The target is a HEPN domain-containing protein from Marinomonas: MSSLNPASITNQRLDSARRLINEIKLSDGDWFTKGHEPTVTFLLQSAFNGLLQEVKIAYGLKSDVTLDQLILDASKNGLSVPVLKELELLNADDNSWFRQLQLSFNAYFECRPNPVSTSTHDAQMIGTSGNDLGGSVKSYLDALVELVLRFREESSEY

The starting design is a 63-residue minibinder: MSKEEHSLLVGLALIEEALAEIESKEKPSPEDLKYYGKLVALRKWVKAGIEEERREERARRRR

Folding the sequences together gives this model.
Amino acid sequence: MSSLNPASITNQRLDSARRLINEIKLSDGDWFTKGHEPTVTFLLQSAFNGLLQEVKIAYGLKSDVTLDQLILDASKNGLSVPVLKELELLNADDNSWFRQLQLSFNAYFECRPNPVSTSTHDAQMIGTSGNDLGGSVKSYLDALVELVLRFREESSEY
Amino acid sequence: MSKEEHSLLVGLALIEEALAEIESKEKPSPEDLKYYGKLVALRKWVKAGIEEERREERARRRR
Repeated sequence: MSSLNPASITNQRLDSARRLINEIKLSDGDWFTKGHEPTVTFLLQSAFNGLLQEVKIAYGLKSDVTLDQLILDASKNGLSVPVLKELELLNADDNSWFRQLQLSFNAYFECRPNPVSTSTHDAQMIGTSGNDLGGSVKSYLDALVELVLRFREESSEY
Repeated sequence: MSKEEHSLLVGLALIEEALAEIESKEKPSPEDLKYYGKLVALRKWVKAGIEEERREERARRRR
């Protein structure tokens, strides 16, 4: 059985998100009815879970792979884990890209009283806060990639 | 198969994996159950998108 490198899993999820974002930018609005944007936010959340798995392995943590549990486990063991400290701050800041990603995903399923696929893609669509649709998920991707790469560089120094 | 279909199929596989993980839990949390419901809705949405892409590809081939 091959032991899948957790970094490879994270990379696959980020690459899949990037590909769908490119399709959104090339589409004429049909992307929403095909579920592209909600799928991108899911892939980014999945890539975030992949990052947590990488952190667990790199620091020898034993808890379930959730942000809260990994923070508690690191604290119980007296470990200083910079990426977890950063994520804790991001999670506490409602305006952070991390919180905005979570809100965007939820909005596709919780804030729509209308039928699925009204085909409108404007500034009032959930998951965006302006005329930068598709740009918001791109910014989330860029932020997550930067965090992943910085974590890997920090942890590889051990 | 089109690039768009392929990307949606990758997403679908990961959605199915996430659903299976929650289904494997003996006592899923209330947060797990809420997330599960969203994933079921997303799976349905993505499957519809894949089917639409396939219909569009077939229509293009008939021309």

The site is mostly helical. The target presents a hydrophobic patch formed by P38, F42, F105, Y108 and F109, along with L20, H36 and charged residues such as R13, E23 and K34. The binder lays two helices across this surface.

All structures and effects described here come from computation, not from experiment. Each variant is built on the best design so far, called the parent, and compared with it.

## Variant 1: I15F

Binder I15, in helix 1, rests against target F42. If the binder is given I15F, it is predicted to bind the target far worse. No reliable binding mode emerges, perhaps because the ring is too bulky to fit beside target F42. The starting design remains the parent.

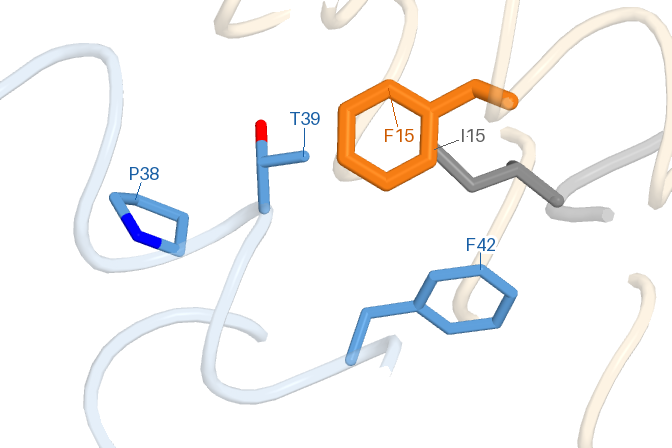
I15F, with the old side chain in gray, the new one in orange, and target P38, T39 and F42 in blue. Only one of the repeated predictions is pictured each time, with dashes for its possible hydrogen bonds; some don't hold up in repeat predictions, and the text doesn't count them.

## Variant 2: A18D/K34R

Binder A18, in helix 1, grazes target F42, while binder K34, in helix 2, just reaches target E110. In silico, the predicted affinity of A18D/K34R improves over the parent, and both substitutions are carried forward.

D18 still only grazes target F42 and R34 has no stable partner, although binder V46 gains contact with target T39. These contacts do not clearly explain the gain, and neither substitution can be credited alone.

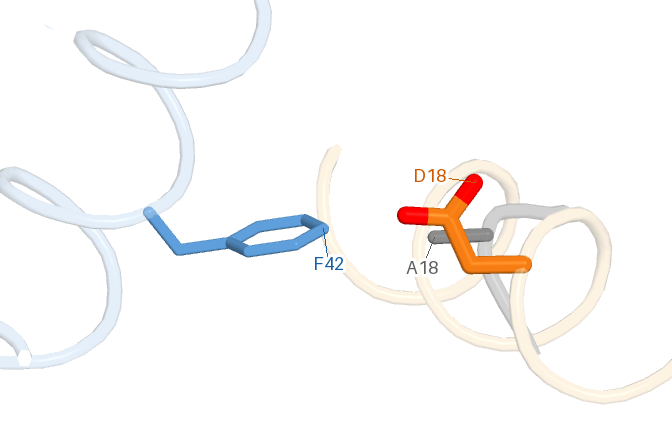
A18D beside target F42.

## Variant 3: L14K

Binder L14, in helix 1, lies against target R13 and F42. With L14K, binding is expected to fall far below that of the parent, so leucine stays. The complex cannot be modelled reliably, plausibly because lysine brings a positive charge into a nonpolar contact next to an arginine.

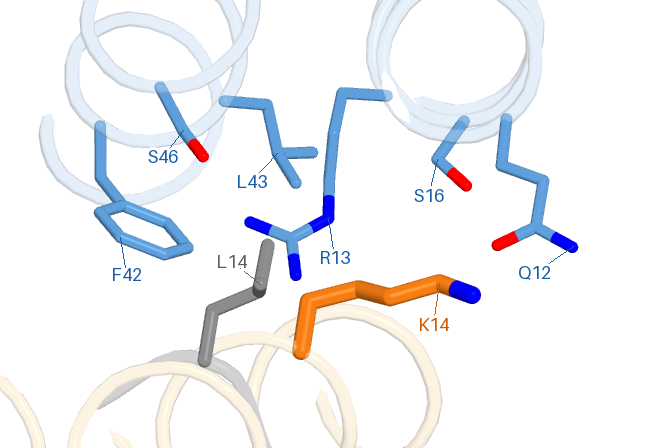
L14K among target R13, F42, L43 and their neighbors.

## Variant 4: A41V/L42I

In helix 2, binder A41 touches target F109, and binder L42 sits against target P38, F42 and F109. Given A41V/L42I, the binder is predicted to bind far better, and this variant becomes the parent.

Both new residues meet target Y108, and I42 also contacts target P38, F42 and F105. The binder shifts, so that its S7 hydrogen-bonds to target E23, its L8 reaches target G35 and its L14 reaches target L43. Binder E4 loses a hydrogen bond to target H36 but escapes the like charge of target E23. The two β-branched side chains may together seat the whole binder better.

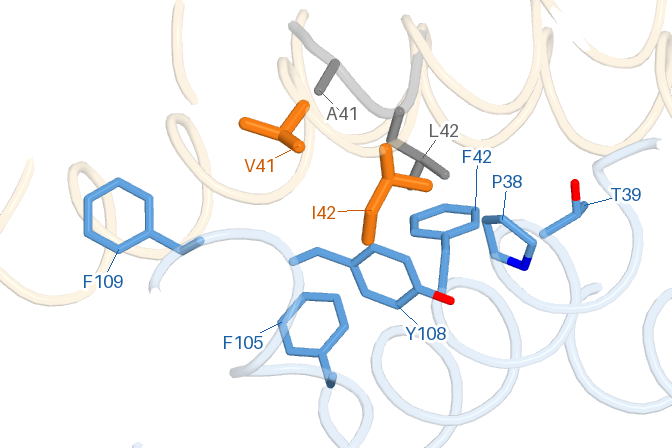
A41V/L42I with target P38, F42, F105, Y108 and F109.

## Variant 5: D18S/V41A

In the new parent, binder D18 forms a salt bridge with target R13, hydrogen-bonds to target S46 and touches target F42. Binder V41 contacts target Y108. The computed affinity of D18S/V41A declines sharply, and the parent is kept.

S18 retains only the contact with target F42, and A41 scarcely reaches target Y108 and F109. The lost polar bonds, the thinner packing or both could be responsible.

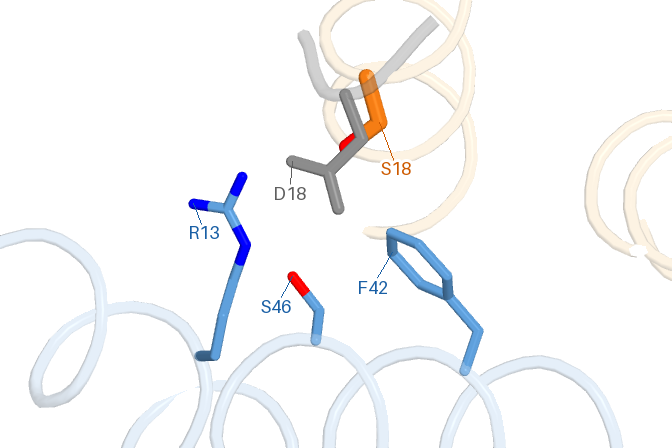
D18S with target R13, F42 and S46.

## Variant 6: G49K

Binder G49, in helix 2, skims target T33, K34 and G35. Once G49K is introduced, binding is expected to decrease greatly, so glycine stays. The binder finds no dependable placement. There may be too little room for a long side chain where the helix passes the target.

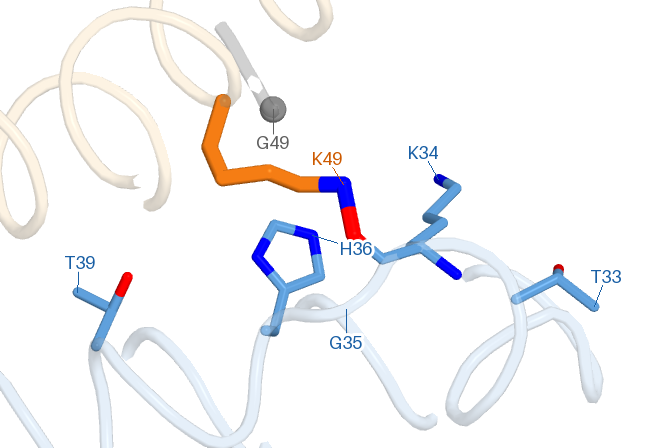
G49K near target T33, K34, G35 and H36.

## Variant 7: L8A/I15R

In helix 1, binder L8 leans on target G35 and H36, and binder I15 on target F42. A binder carrying L8A/I15R is predicted to bind far worse, and the pair is dropped. No convincing complex emerges. Alanine removes nonpolar surface and arginine brings bulk and charge to an aromatic contact, so either could be harmful.

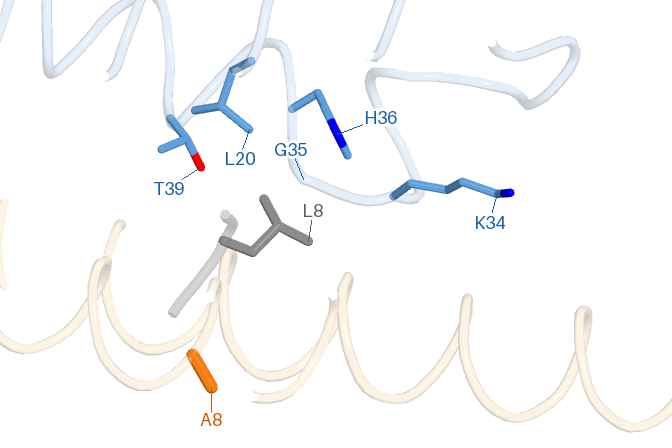
L8A, laid onto the parent's pose, with target L20, G35 and H36.

## Variant 8: G49H

This substitution puts a ring at binder G49, which lightly touches target T33, K34 and G35. In silico, predicted affinity declines steeply, and the parent is unchanged. As with lysine, the binding mode is uncertain. Similar results from such different side chains suggest a shortage of space.

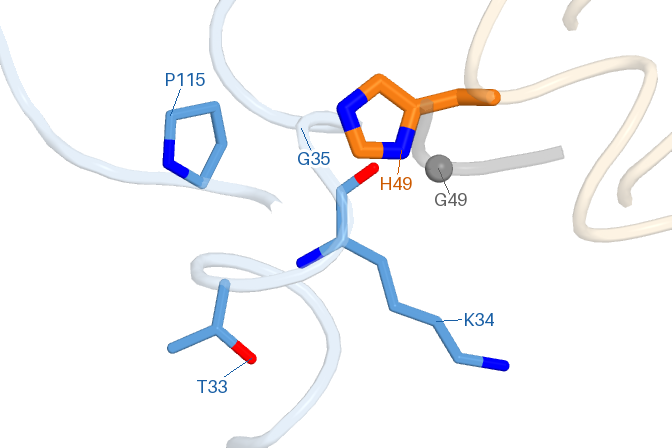
G49H with target T33, K34, G35 and P115.

## Variant 9: I42A

Binder I42 nestles among target P38, F42, F105 and Y108. With I42A, binding is expected to drop far below that of the parent, so isoleucine is retained. The model gives no trustworthy arrangement, probably because a methyl group cannot fill this hydrophobic patch.

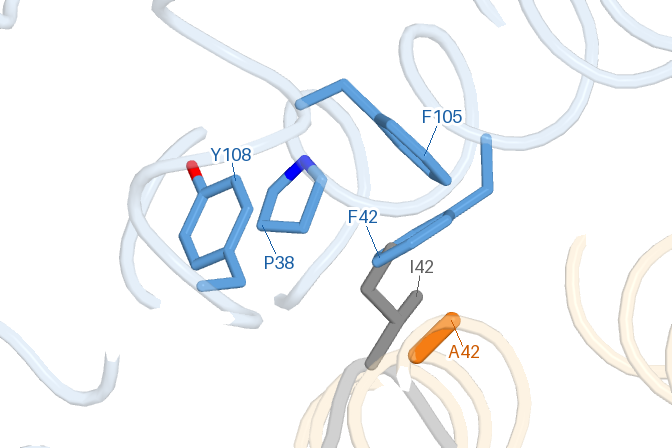
I42A among target P38, F42, F105 and Y108.

## Variant 10: K3Y/G11D

In helix 1, binder K3 makes marginal contact with target E23, as binder G11 does with target T39 and F42. If given K3Y/G11D, the binder is predicted to bind far worse, and neither substitution is kept. Its placement becomes unreliable. Burying an aspartate where only glycine sat is a plausible cause, but the tyrosine may also contribute.

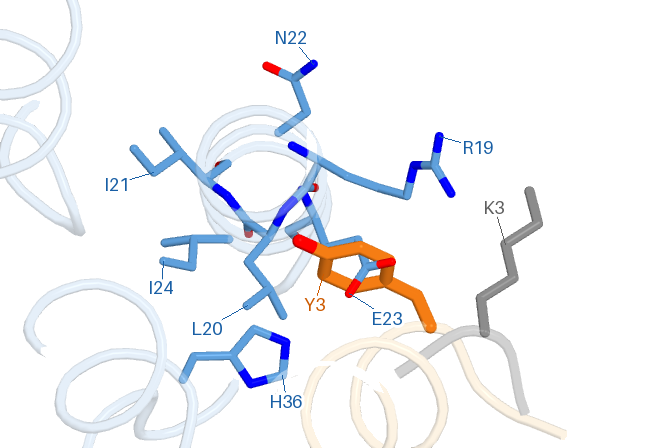
K3Y, laid onto the parent's pose, near target R19, L20, E23 and H36.

## Variant 11: G11P/G49H

Binder G11 lies just within reach of target T39 and F42, and binder G49 of target T33 to G35. The modelled affinity of G11P/G49H is far below that of the parent, so both glycines stay.

P11 contacts target T39 and L43, and H49 meets target H36. However, the binder moves, and its E4, S7 and L8 lose their packing against target H36, L20 and G35, respectively. The added bulk may displace helix 1, which proline could also distort. New contacts at a substituted position can come at a cost elsewhere.

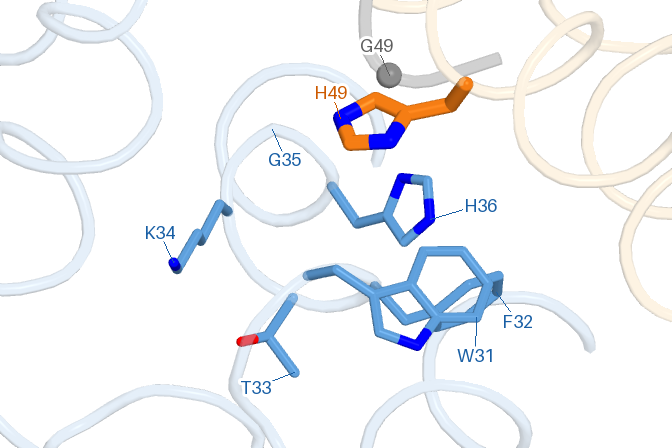
G49H with target residues W31 through H36.

## Variant 12: S7Y

Binder S7, in helix 1, touches target L20 and hydrogen-bonds to target E23. With S7Y, binding is expected to stay about level with the parent, which is retained. Tyrosine lies along target R19, L20 and E23 without the hydrogen bond, so broader packing may offset the lost polar interaction.

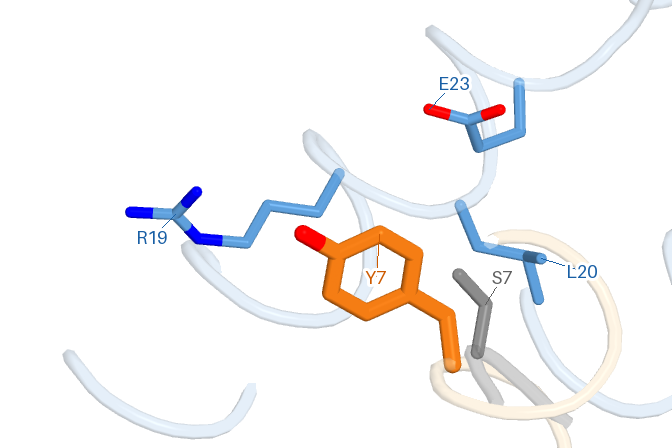
S7Y with target R19, L20 and E23.

## Variant 13: K3Y/V46Q

Binder K3 brushes target E23, and binder V46, in helix 2, rests on target T39. Given K3Y/V46Q, the binder is predicted to bind far worse, and the parent stands. No well-defined complex results. Glutamine may be too long and polar for the valine's place, but K3Y is shared with variant 10 and could be costly in both.

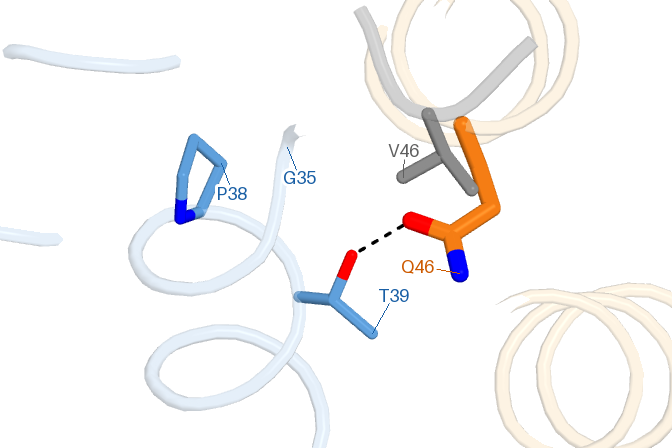
V46Q with target G35, P38 and T39.

## Variant 14: E4D/E17N

In helix 1, binder E4 lies against target H36, and binder E17 forms a salt bridge with target R13. The computed affinity of E4D/E17N declines greatly, so both glutamates remain.

D4 still touches target H36 but sits near the negative charge of target E23, while N17 has no lasting contact. Added repulsion and the missing salt bridge may both matter.

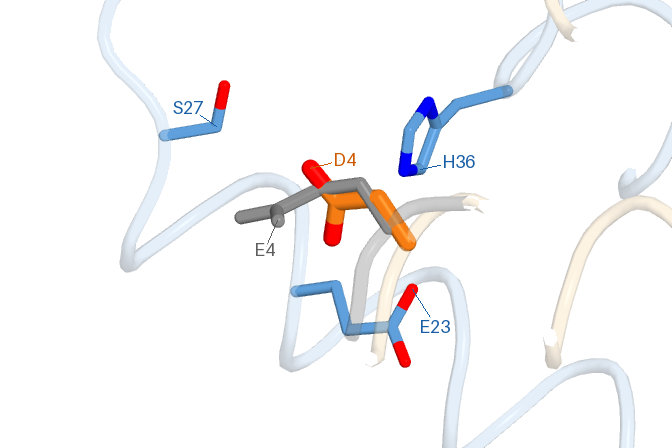
E4D with target E23, S27 and H36.

## Variant 15: L14V

Binder L14 now contacts target Q12, R13, F42 and L43. Once it is shortened by L14V, binding is expected to decrease sharply, and leucine is kept.

Valine reaches only target R13 and F42. Binder E17 and D18 lose their salt bridges to target R13, and binder S7 loses its hydrogen bond to target E23. Taken with L14K, this suggests that the position needs both nonpolar character and leucine's reach.

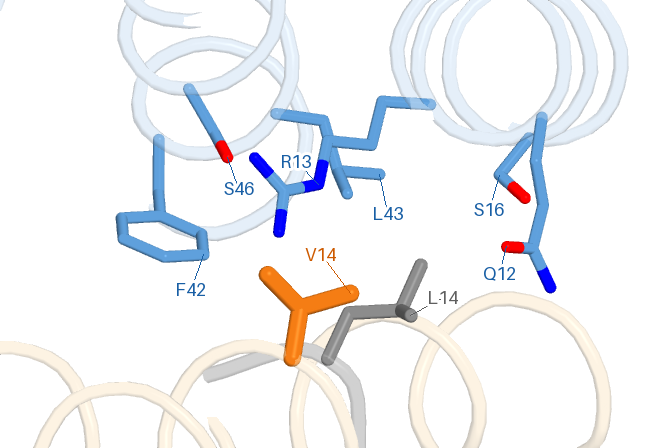
L14V with target Q12, R13, F42 and L43.

## Variant 16: I15L

Binder I15 sits against target F42, and I15L moves its branch point without changing its size. With this substitution the binder is predicted to bind better, and the variant becomes the parent.

L15 contacts the same target residue, while binder L14 no longer does. The contacts alone do not explain the gain. Leucine may simply fit the ring better than isoleucine, without the bulk of phenylalanine.

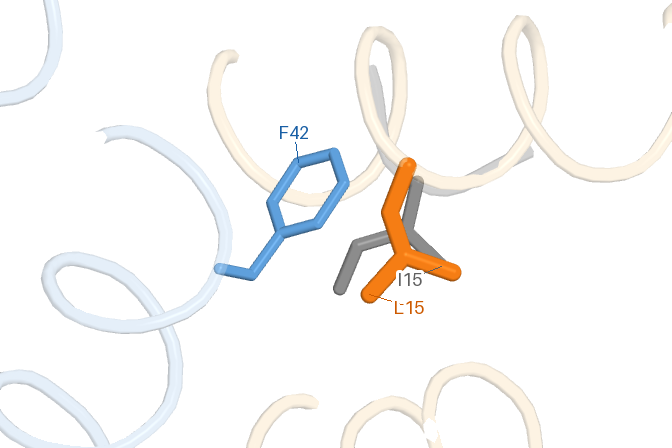
I15L beside target F42.

## Variant 17: L39M/W45N

In helix 2, binder L39 touches target F42 and F105, and binder W45 spreads over target F32, P38, R112 and P113. The computed affinity of L39M/W45N falls far below that of the parent, and the pair is discarded. No binding mode is predicted with confidence. Losing the broad indole surface is a likely cause, though the effect of methionine cannot be separated from it.

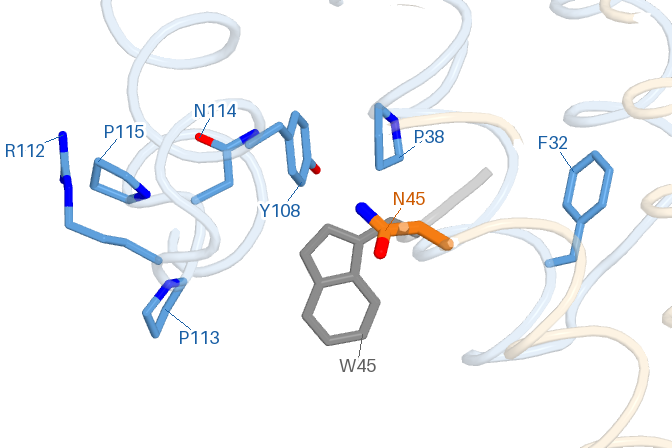
W45N with target F32, P38, R112 and P113.

## Variant 18: E56S

Binder E56, late in helix 2, forms a salt bridge with target K34. With E56S, binding is expected to remain roughly level, and the parent is kept. Serine hardly reaches the lysine, which suggests that this bridge adds little, as is common for ion pairs exposed to water.

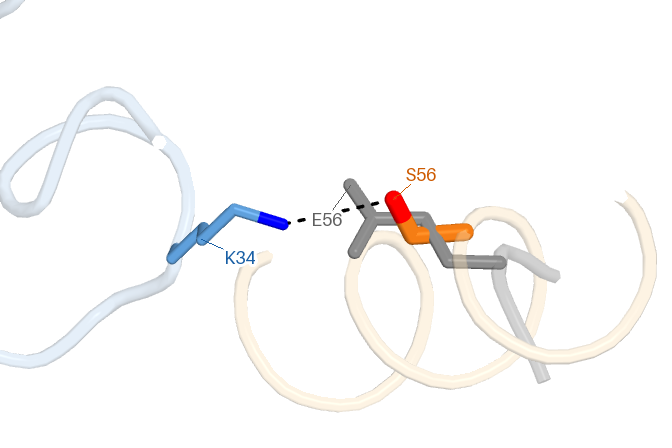
E56S beside target K34.

## Variant 19: L14D/L15V

Binder L14 contacts target R13 and L43, and binder L15 contacts target F42. If given L14D/L15V, the binder is predicted to bind far worse, so both leucines stay. The model cannot place it reliably. Aspartate could in principle pair with target R13, but the loss of nonpolar surface at both positions probably outweighs any such attraction.

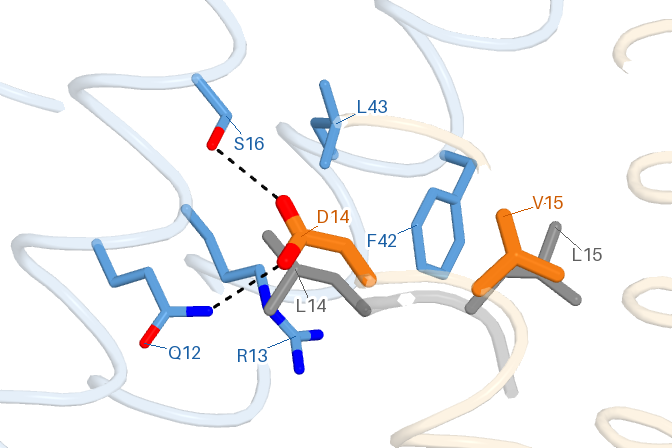
L14D/L15V with target R13, F42 and L43.

## What this target wants from a binder

The best design carries I15L/A18D/K34R/A41V/L42I: MSKEEHSLLVGLALLEEDLAEIESKEKPSPEDLRYYGKLVVIRKWVKAGIEEERREERARRRR

It is predicted to bind far better than the starting design, and its interface is modelled with confidence.

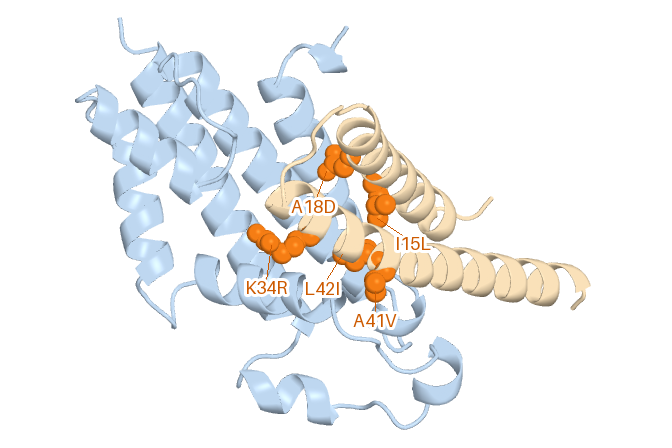
The final complex, with the target in pale blue, the binder in pale orange and the side chains that differ from the start as orange spheres.

The predictions favor a closely fitted hydrophobic core around target F42. On binder helix 1, that means leucine at positions 14 and 15. On helix 2, it means I42 against target P38, F42, F105 and Y108, accompanied by V41. Binder L8, L39, W45 and V46 extend the nonpolar surface, although they were only changed alongside other residues.

Around this core, the predictions favor acidic side chains at binder positions 17 and 18, facing target R13, again on the evidence of paired substitutions. Parts of the edge are more tolerant: binder position 7 accepts serine or tyrosine, and position 56 glutamate or serine, with little predicted change.

The predictions disfavor a charged or shorter side chain at binder position 14, phenylalanine at 15, truncation at 42 and large residues at 49. Glycine is the favored choice at 49 and, less certainly, at 11, where the binder's helices appear to pass close to the target.